Scientist: The target is a ricin-type beta-trefoil lectin domain protein from Acinetobacter: MPTPMPYPAQTLQQKVKIKTYDGRCVDFSRSNQRSIQTSHCHDGTNQHFIFHPDQSITVQGKCLDVAGKQKHDGAEVIAYTCNGQSNQKWYLDGQRIRSADTGKCLDIYNGKMKMYSCNQNRGQKFSFIAL

The starting design is an 84-residue minibinder: MSNEEKLKEFVEKNKEVFEEIIKKGYKVVALLPTKDGYPVFMITFPKGTSEKEQKKILKKLKDAEVIAESVDDGNSQYYIKILK

Predicted starting complex, target first:
């Protein structure tokens, strides 16, 4: 019998790629080390996200963050130093990812990740690829 | 109870199913919880896995609900809410 494989609970830090409706991948910008955007899918770690039990989402050790803890539609989503605040906590609603702070949805708008009131926009529907 | 603890208890409750999943090379990853605090994970069945086999595996999971499905490059994906 081979050695036991890791259980999912023990591998909660497994990486995923997050795909958008147009077949692109959610991407932490290499150029500015701040923005969350879409780009062609590749194997760079700036496209590898981890969902954590504390409801944070990380990429290269930084947390997805609603900039400035802003509450309005169009608020920017960035990667920022993890600080445990509610604007860095997320929950799943179907294939939508919602802010624990405001209940708004992650939304790809003109290639950039923003917060918008949840709707039927394809830009709010994500799929995940286990790595 | 924390989401990590809920996941550990679920895996133990469903130990034989998870051992089968790992043995067959199916992928499982924890995702974010739901708003009301139920953990979610995703199972990926590789392209070519029959719907009968997929349904068989999913039916073996105790205290679980499939809440969404998707397909990625022919791989079938199921989003599973842990009920409690």
């Amino acid at each position: 019998m081979p050695t036991p494989m890791p259980y999912p609970a023990q591998t909660l830090q497994q990486k995923v790629k997050i795909k958008t409706y147009d077949g692109r991948c959610v991407d932490f910008s290499r150029s500015n080390q701040r923005s969350i955007q879409t780009s062609h899918c590749h194997d760079g770690t700036n496209q590898h996200f981890i969902f954590h039990p504390d409801q944070s989402i990380t990429v290269q050790g930084k947390c997805l963050d609603v900039a400035g803890k802003q509450k309005h539609d169009g608020a920017e989503v960035i990667a920022y130093t993890c600080n445990g605040q509610s604007n860095q906590k997320w929950y799943l609603d179907g294939q939508r990812i919602r802010s624990a702070d405001t209940g708004k949805c992650l939304d790809i708008y003109n290639g950039k990740m923003k917060m918008y009131s949840c709707n039927q926009n394809r830009g709010q529907k994500f799929s995940f690829i286990a790595l | 109870m924390s989401n990590e603890e809920k996941l550990k208890e679920f895996v133990e409750k469903n130990k034989e199913v998870f051992e089968e999943i790992i043995k067959k090379g199916y992928k499982v990853v924890a995702l974010l919880p739901t708003k009301d605090g139920y953990p979610v994970f995703m199972i990926t069945f590789p392209k070519g896995t029959s719907e009968k086999e997929q349904k068989k595996i999913l039916k073996k999971l105790k205290d679980a609900e499939v809440i969404a499905e998707s397909v990625d490059d022919g791989n079938s994906q199921y989003y599973i809410k842990i009920l409690k």

Where do they meet?

Colleague: A binder loop lies across a largely hydrophobic target patch that includes Phe51, Ile57, Trp90 and Leu92. The binder's strands face the target around Phe128, and its first helix lies near Pro8. All structures and outcomes here are computed, not measured. Each trial is compared with the reference, the best design so far.

Scientist: Tell me if tyrosine in place of the binder's Val29 compromises binding.

Colleague: Yes, predicted binding falls sharply. This loop valine rests against the target's Gln14, Val16 and Ala130, while tyrosine keeps only Ala130. The ring is probably too bulky to sit as valine does.

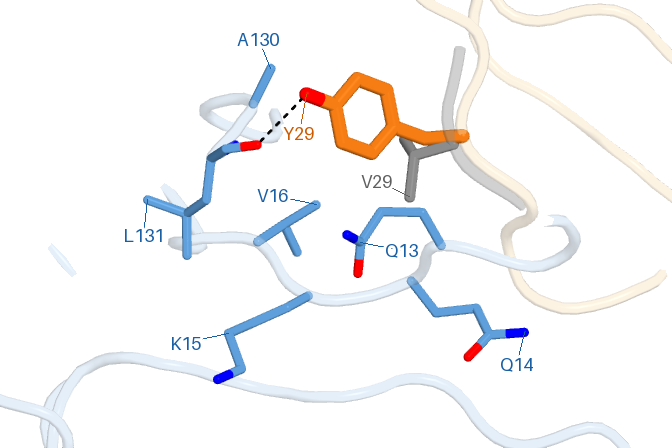
Tyrosine in place of Val29 near the target's Gln14, Val16 and Ala130, with the old side chain gray, the new one orange and target residues blue. In every panel, a dashed line is a polar contact in that particular model; the text follows the consensus of the predictions, so the two can differ.

Scientist: Is histidine in place of Leu32 tolerated without loss of affinity?

Colleague: No, much of the predicted affinity is lost. Leucine nestles among the target's Phe51, Gln55, Ile57, Trp90, Tyr91, Leu92 and Ile97. Histidine adds hydrogen bonds to the target backbone but loses those last three residues. Polar bonds seem a poor trade for filling this greasy pocket.

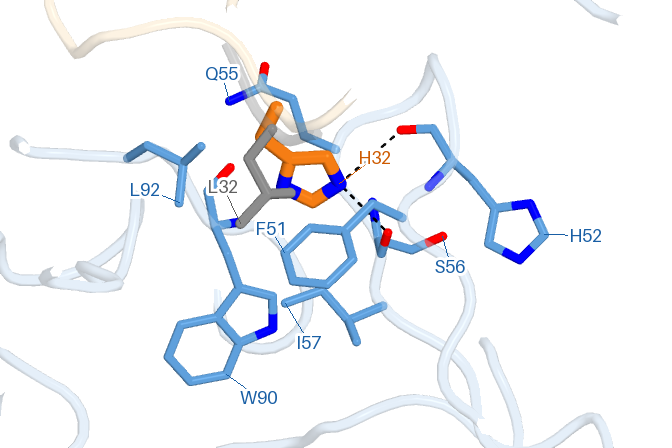
Histidine in place of Leu32, with the target's Phe51, Ile57, Trp90 and Leu92.

Scientist: Say we engineer asparagine in place of Lys47. Gain, loss, or no real change?

Colleague: No real change is predicted. Neither side chain makes lasting contact with the target from this loop, so we keep the starting design.

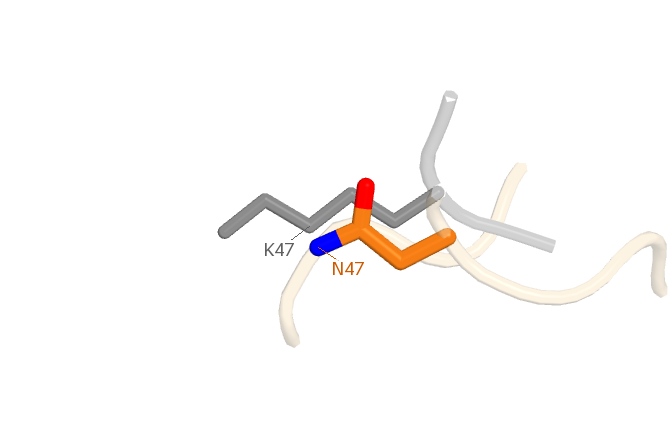
Asparagine in place of Lys47, with no target residue near enough to show.

Scientist: Does methionine in place of Thr34 make the binder stick better?

Colleague: No, modelled binding stays roughly where it was, and so does the reference. Both residues only graze the target's Tyr91 and Leu92, so the longer side chain finds no extra packing.

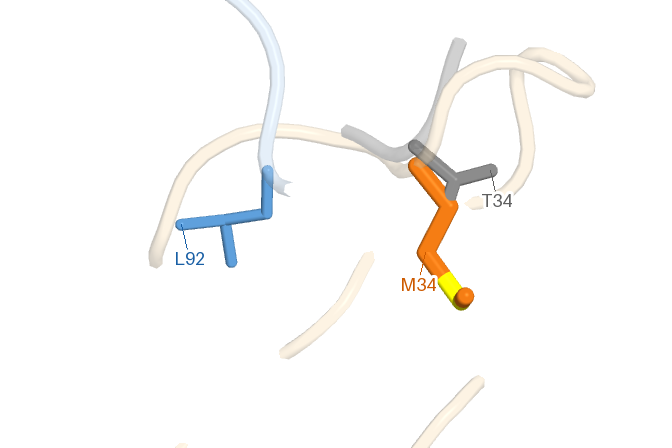
Methionine in place of Thr34, beside the target's Leu92.

Scientist: Tell me whether glutamine in place of Leu31 weakens binding.

Colleague: It does in the prediction. This loop leucine touches the target's Phe51, Leu92 and Phe128, and glutamine loses Leu92. A polar amide is likely a poor match for three nonpolar neighbours.

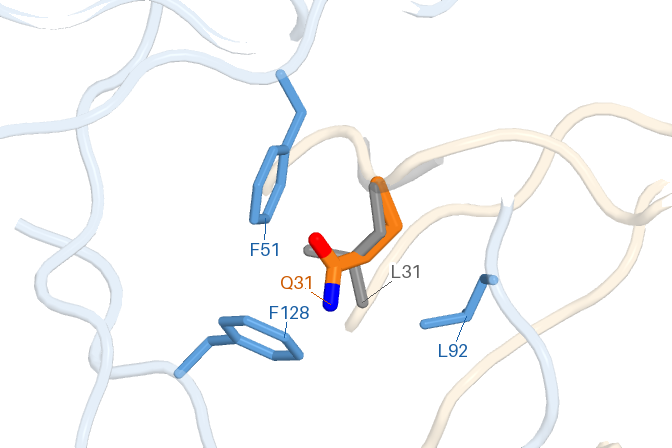
Glutamine in place of Leu31, with the target's Phe51, Leu92 and Phe128.

Scientist: Can the binder take aspartate in place of Glu19 and glutamate in place of Leu32 without losing affinity?

Colleague: No, the predicted loss is large, and the binder can no longer be placed reliably. Glu19, on the first helix, only brushed the target's Tyr7. I suspect the cost of burying a charge in Leu32's pocket, though this pair cannot establish that.

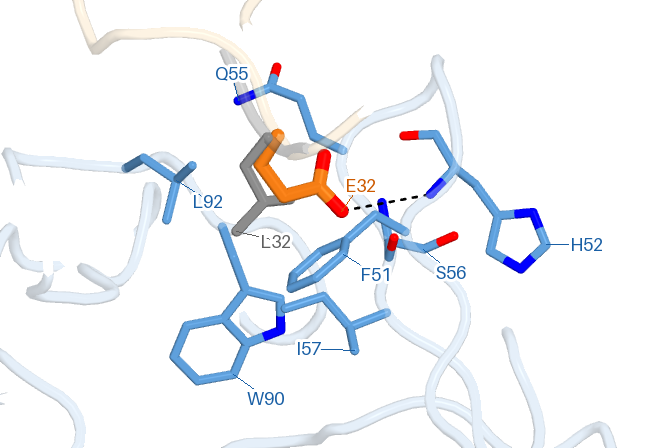
Glutamate in place of Leu32, with the target's Phe51, Ile57, Trp90 and Leu92.

Scientist: Suppose we combine tyrosine in place of Val29 with glutamine in place of Ser70. Gain, loss, or neither?

Colleague: A large predicted loss. Strand position 70 shifts from skimming the target's Gln95 to skimming Ser127 and Phe128. Tyrosine now keeps valine's partners and hydrogen-bonds to the backbone of the target's Leu131, so its contacts don't explain the result. Still, it was about as costly alone.

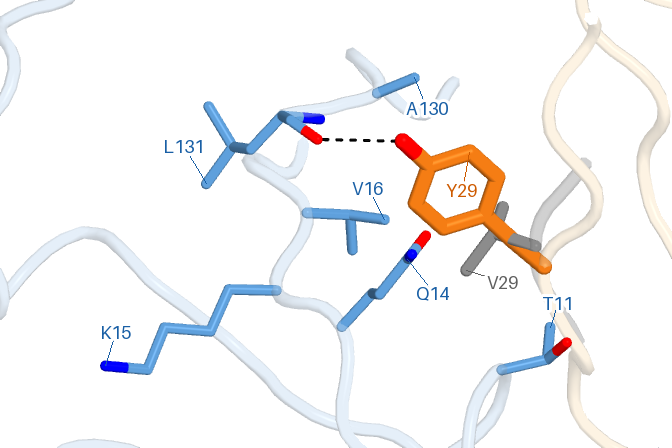
Tyrosine in place of Val29, with the target's Gln14, Val16, Ala130 and Leu131.

Scientist: Does binding improve with phenylalanine in place of Leu32, serine in place of Glu69 and phenylalanine in place of Tyr79?

Colleague: No, it is predicted to be far worse. Phe32 keeps the pocket contacts except the target's Gln55. On the strands, position 69 stays marginal, and position 79 swaps the target's Gln95 for Leu92. A rigid ring may fit leucine's pocket badly, but the three effects can't be separated.

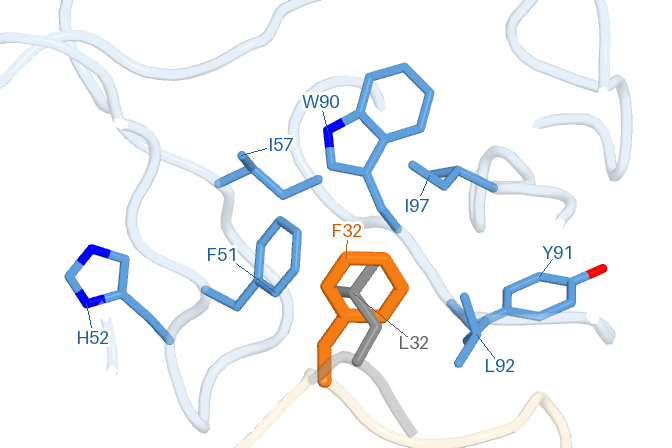
Phenylalanine in place of Leu32, with the target's Phe51, Ile57, Trp90 and Ile97.

Scientist: Tell me if arginine in place of Glu19, with tyrosine in place of Lys27, compromises binding.

Colleague: Yes, computed binding is weaker. Arginine loses the faint touch on the target's Tyr7, while tyrosine meets Ala130 as lysine did. The binder's Leu32 also slips off the target's Leu92, perhaps because the loop is disturbed.

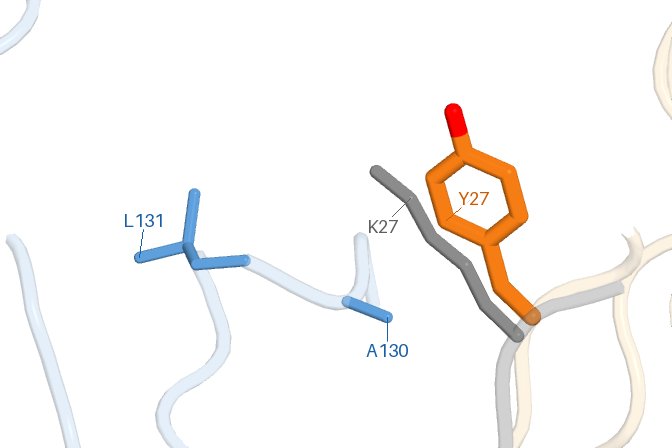
Tyrosine in place of Lys27, near the target's Ala130 and Leu131.

Scientist: Are valine in place of Leu7, histidine in place of Lys15 and serine in place of Asp72 tolerated together?

Colleague: Yes, with predicted affinity about unchanged, so the starting design remains the reference. On the helix, valine settles against the target's Leu12 and histidine makes no lasting contact. On the second strand, serine gives up aspartate's salt bridge to the target's Lys19. Either that bridge matters little or the new packing compensates.

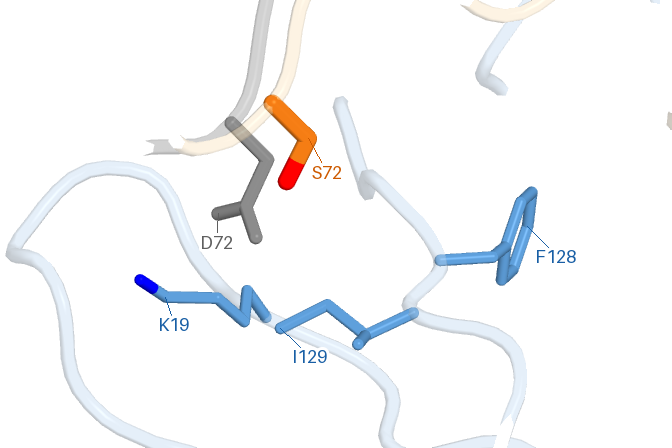
Serine in place of Asp72, with the target's Lys19, Phe128 and Ile129.

Scientist: Say we put glutamine in place of Met42 and phenylalanine in place of Tyr79. Which way does binding go?

Colleague: A gain is predicted, and this becomes the reference. On the first strand, glutamine keeps methionine's contact with the target's Phe128 and adds a hydrogen bond to its backbone. Phenylalanine retains tyrosine's partners, the target's Gln95 and Phe128, and adds Ser127. The amide may satisfy an exposed backbone group, but neither replacement is tried alone.

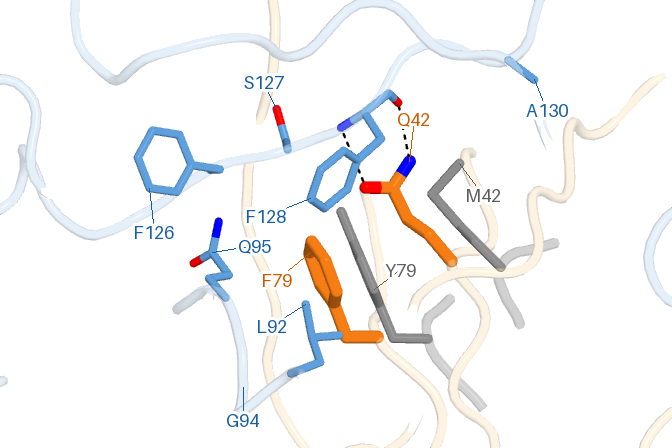
Glutamine in place of Met42 and phenylalanine in place of Tyr79, with the target's Gln95, Ser127 and Phe128.

Scientist: Does asparagine in place of Ala68 help the binder stick?

Colleague: Yes, modelled binding improves, and the replacement is carried forward. This strand alanine lay against the target's Gly94, whereas asparagine only grazes Gly94 and Gln95, which doesn't explain a gain. The effect may be indirect: some contacts elsewhere disappear, while the binder's Leu32 regains the target's Ile97 and its Phe79 reaches Leu92.

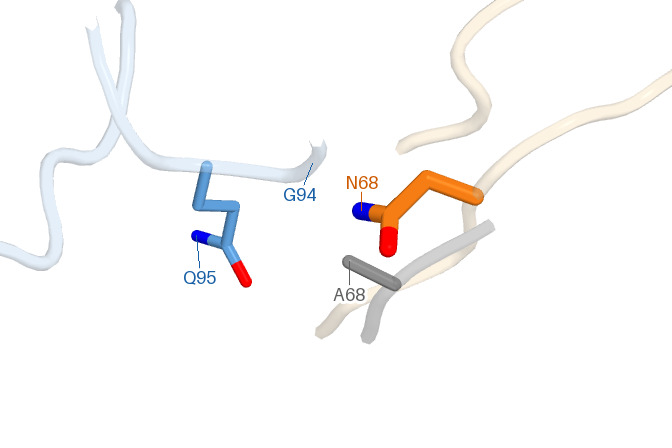
Asparagine in place of Ala68, near the target's Gly94 and Gln95.

Scientist: On this reference, tell me if glutamine in place of Leu31 hurts binding.

Colleague: It does, again lowering predicted affinity. The target's Phe51 and Phe128 stay in contact but Leu92 drops away. The same result on two backgrounds suggests that this spot needs a nonpolar side chain.

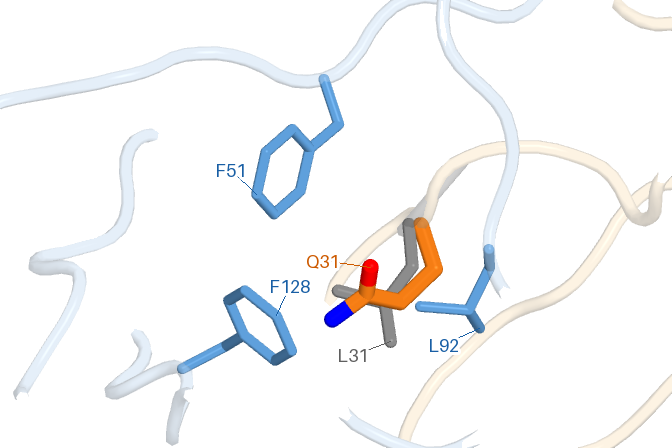
Glutamine in place of Leu31, among the target's Phe51, Leu92 and Phe128.

Scientist: Is arginine in place of Leu31 tolerated?

Colleague: No, predicted affinity drops steeply. Arginine also loses the target's Leu92, and the binder's Phe79 comes away from Gly94 and Gln95. A long, charged side chain probably suits these oily surroundings even less than a neutral amide.

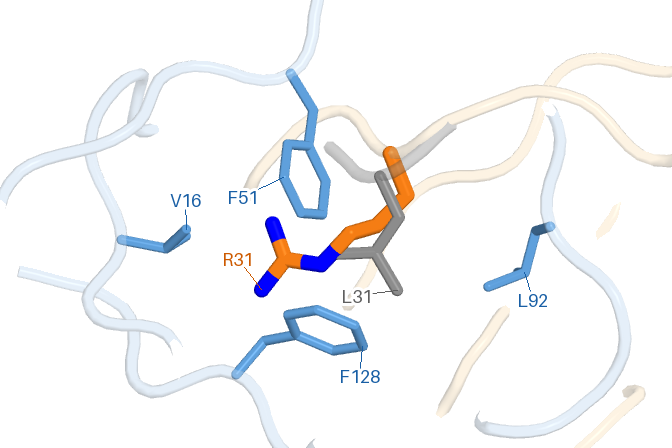
Arginine in place of Leu31, with the target's Val16, Phe51, Leu92 and Phe128.

Scientist: Say we introduce proline in place of Val28, leucine in place of Ala30 and leucine in place of Gln77. Gain, loss, or no real change?

Colleague: A predicted gain, and all three enter the reference. The two loop positions hardly reached the target before. Now both rest on its Leu12, and Leu30 also hydrogen-bonds to that residue, backbone to backbone, and meets His52 and Pro53. On the third strand, leucine gives up glutamine's hydrogen bond to the backbone of the target's Phe128. Broader loop packing plausibly outweighs that, though no single replacement can take the credit.

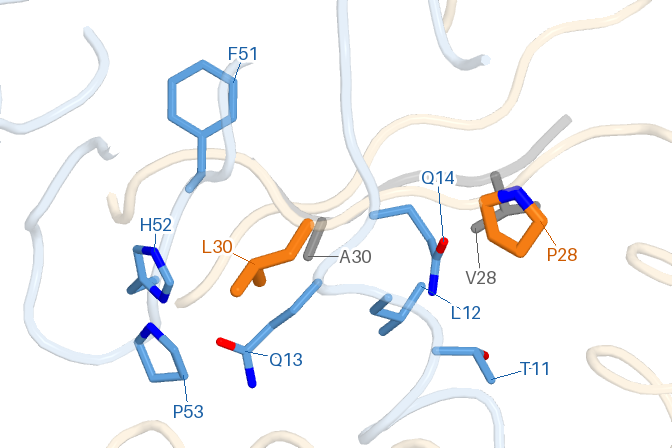
Proline in place of Val28 and leucine in place of Ala30, with the target's Leu12, His52 and Pro53.

Scientist: Is binding any better with phenylalanine in place of Lys35, phenylalanine in place of Val40 and histidine in place of Asp72?

Colleague: No, it is computed to be much worse. The rings keep the old partners, the target's Tyr91 and Leu92 respectively, while histidine loses the Lys19 salt bridge. The binder's Leu32, Gln42 and Phe79 each lose a contact too. An earlier design coped without that bridge, so crowding may contribute, but the cause isn't isolated.

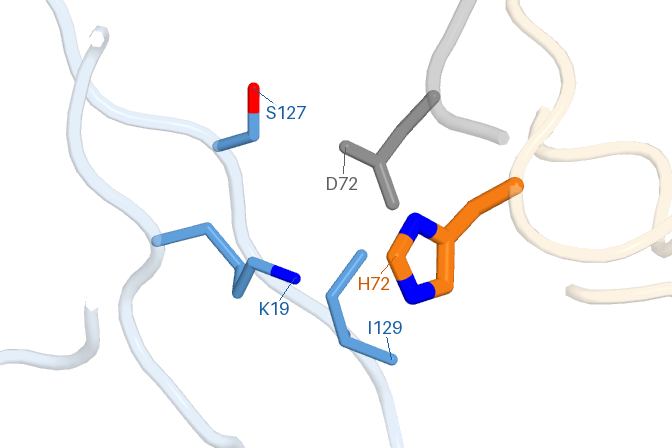
Histidine in place of Asp72, with the target's Lys19, Ser127 and Ile129.

Scientist: Tell me if threonine in place of Ser70 compromises binding.

Colleague: No, predicted binding is intact, though no better, so serine stays. Threonine's extra methyl group firms up a glancing contact with the target's Gln95, apparently too little to matter.

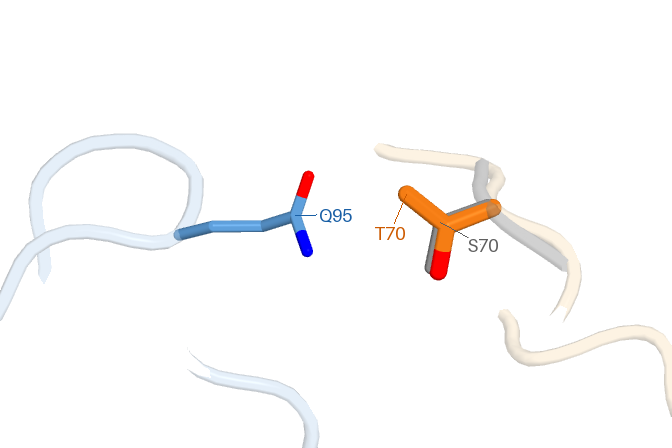
Threonine in place of Ser70, beside the target's Gln95.

Scientist: Which design comes out best overall?

Colleague: The one carrying Pro28, Leu30, Gln42, Asn68, Leu77 and Phe79. It is predicted to bind far better than the start, with a confidently modelled interface: MSNEEKLKEFVEKNKEVFEEIIKKGYKPVLLLPTKDGYPVFQITFPKGTSEKEQKKILKKLKDAEVINESVDDGNSLYFIKILK

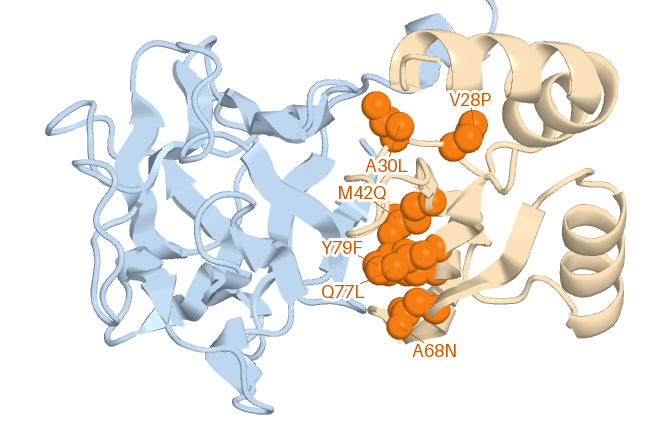
The whole final complex, with the target pale blue, the binder pale orange and side chains that differ from the start as orange spheres.

Scientist: So what does this target want from a binder?

Colleague: The predictions favor a closely fitted hydrophobic loop. That means leucine at binder position 32 for the pocket around the target's Ile57 and Trp90, leucine at 31 between its Phe51, Leu92 and Phe128, and compact valine at 29 against its Val16.

Around that core, they favor the binder's Pro28 and Leu30 on the target's Leu12, and a Gln42 hydrogen bond with Phe79 packing at the target's Phe128, each supported only in combination. Asparagine at 68 also helps, for unclear reasons. The replacements at 34 and 47, and threonine at 70, make little difference.

They disfavor polar or charged residues at 31 and 32, tyrosine at 29 and, less certainly, added aromatic bulk at 32, 35 and 40. Extra hydrogen bonds seem unlikely to repay lost packing in that core.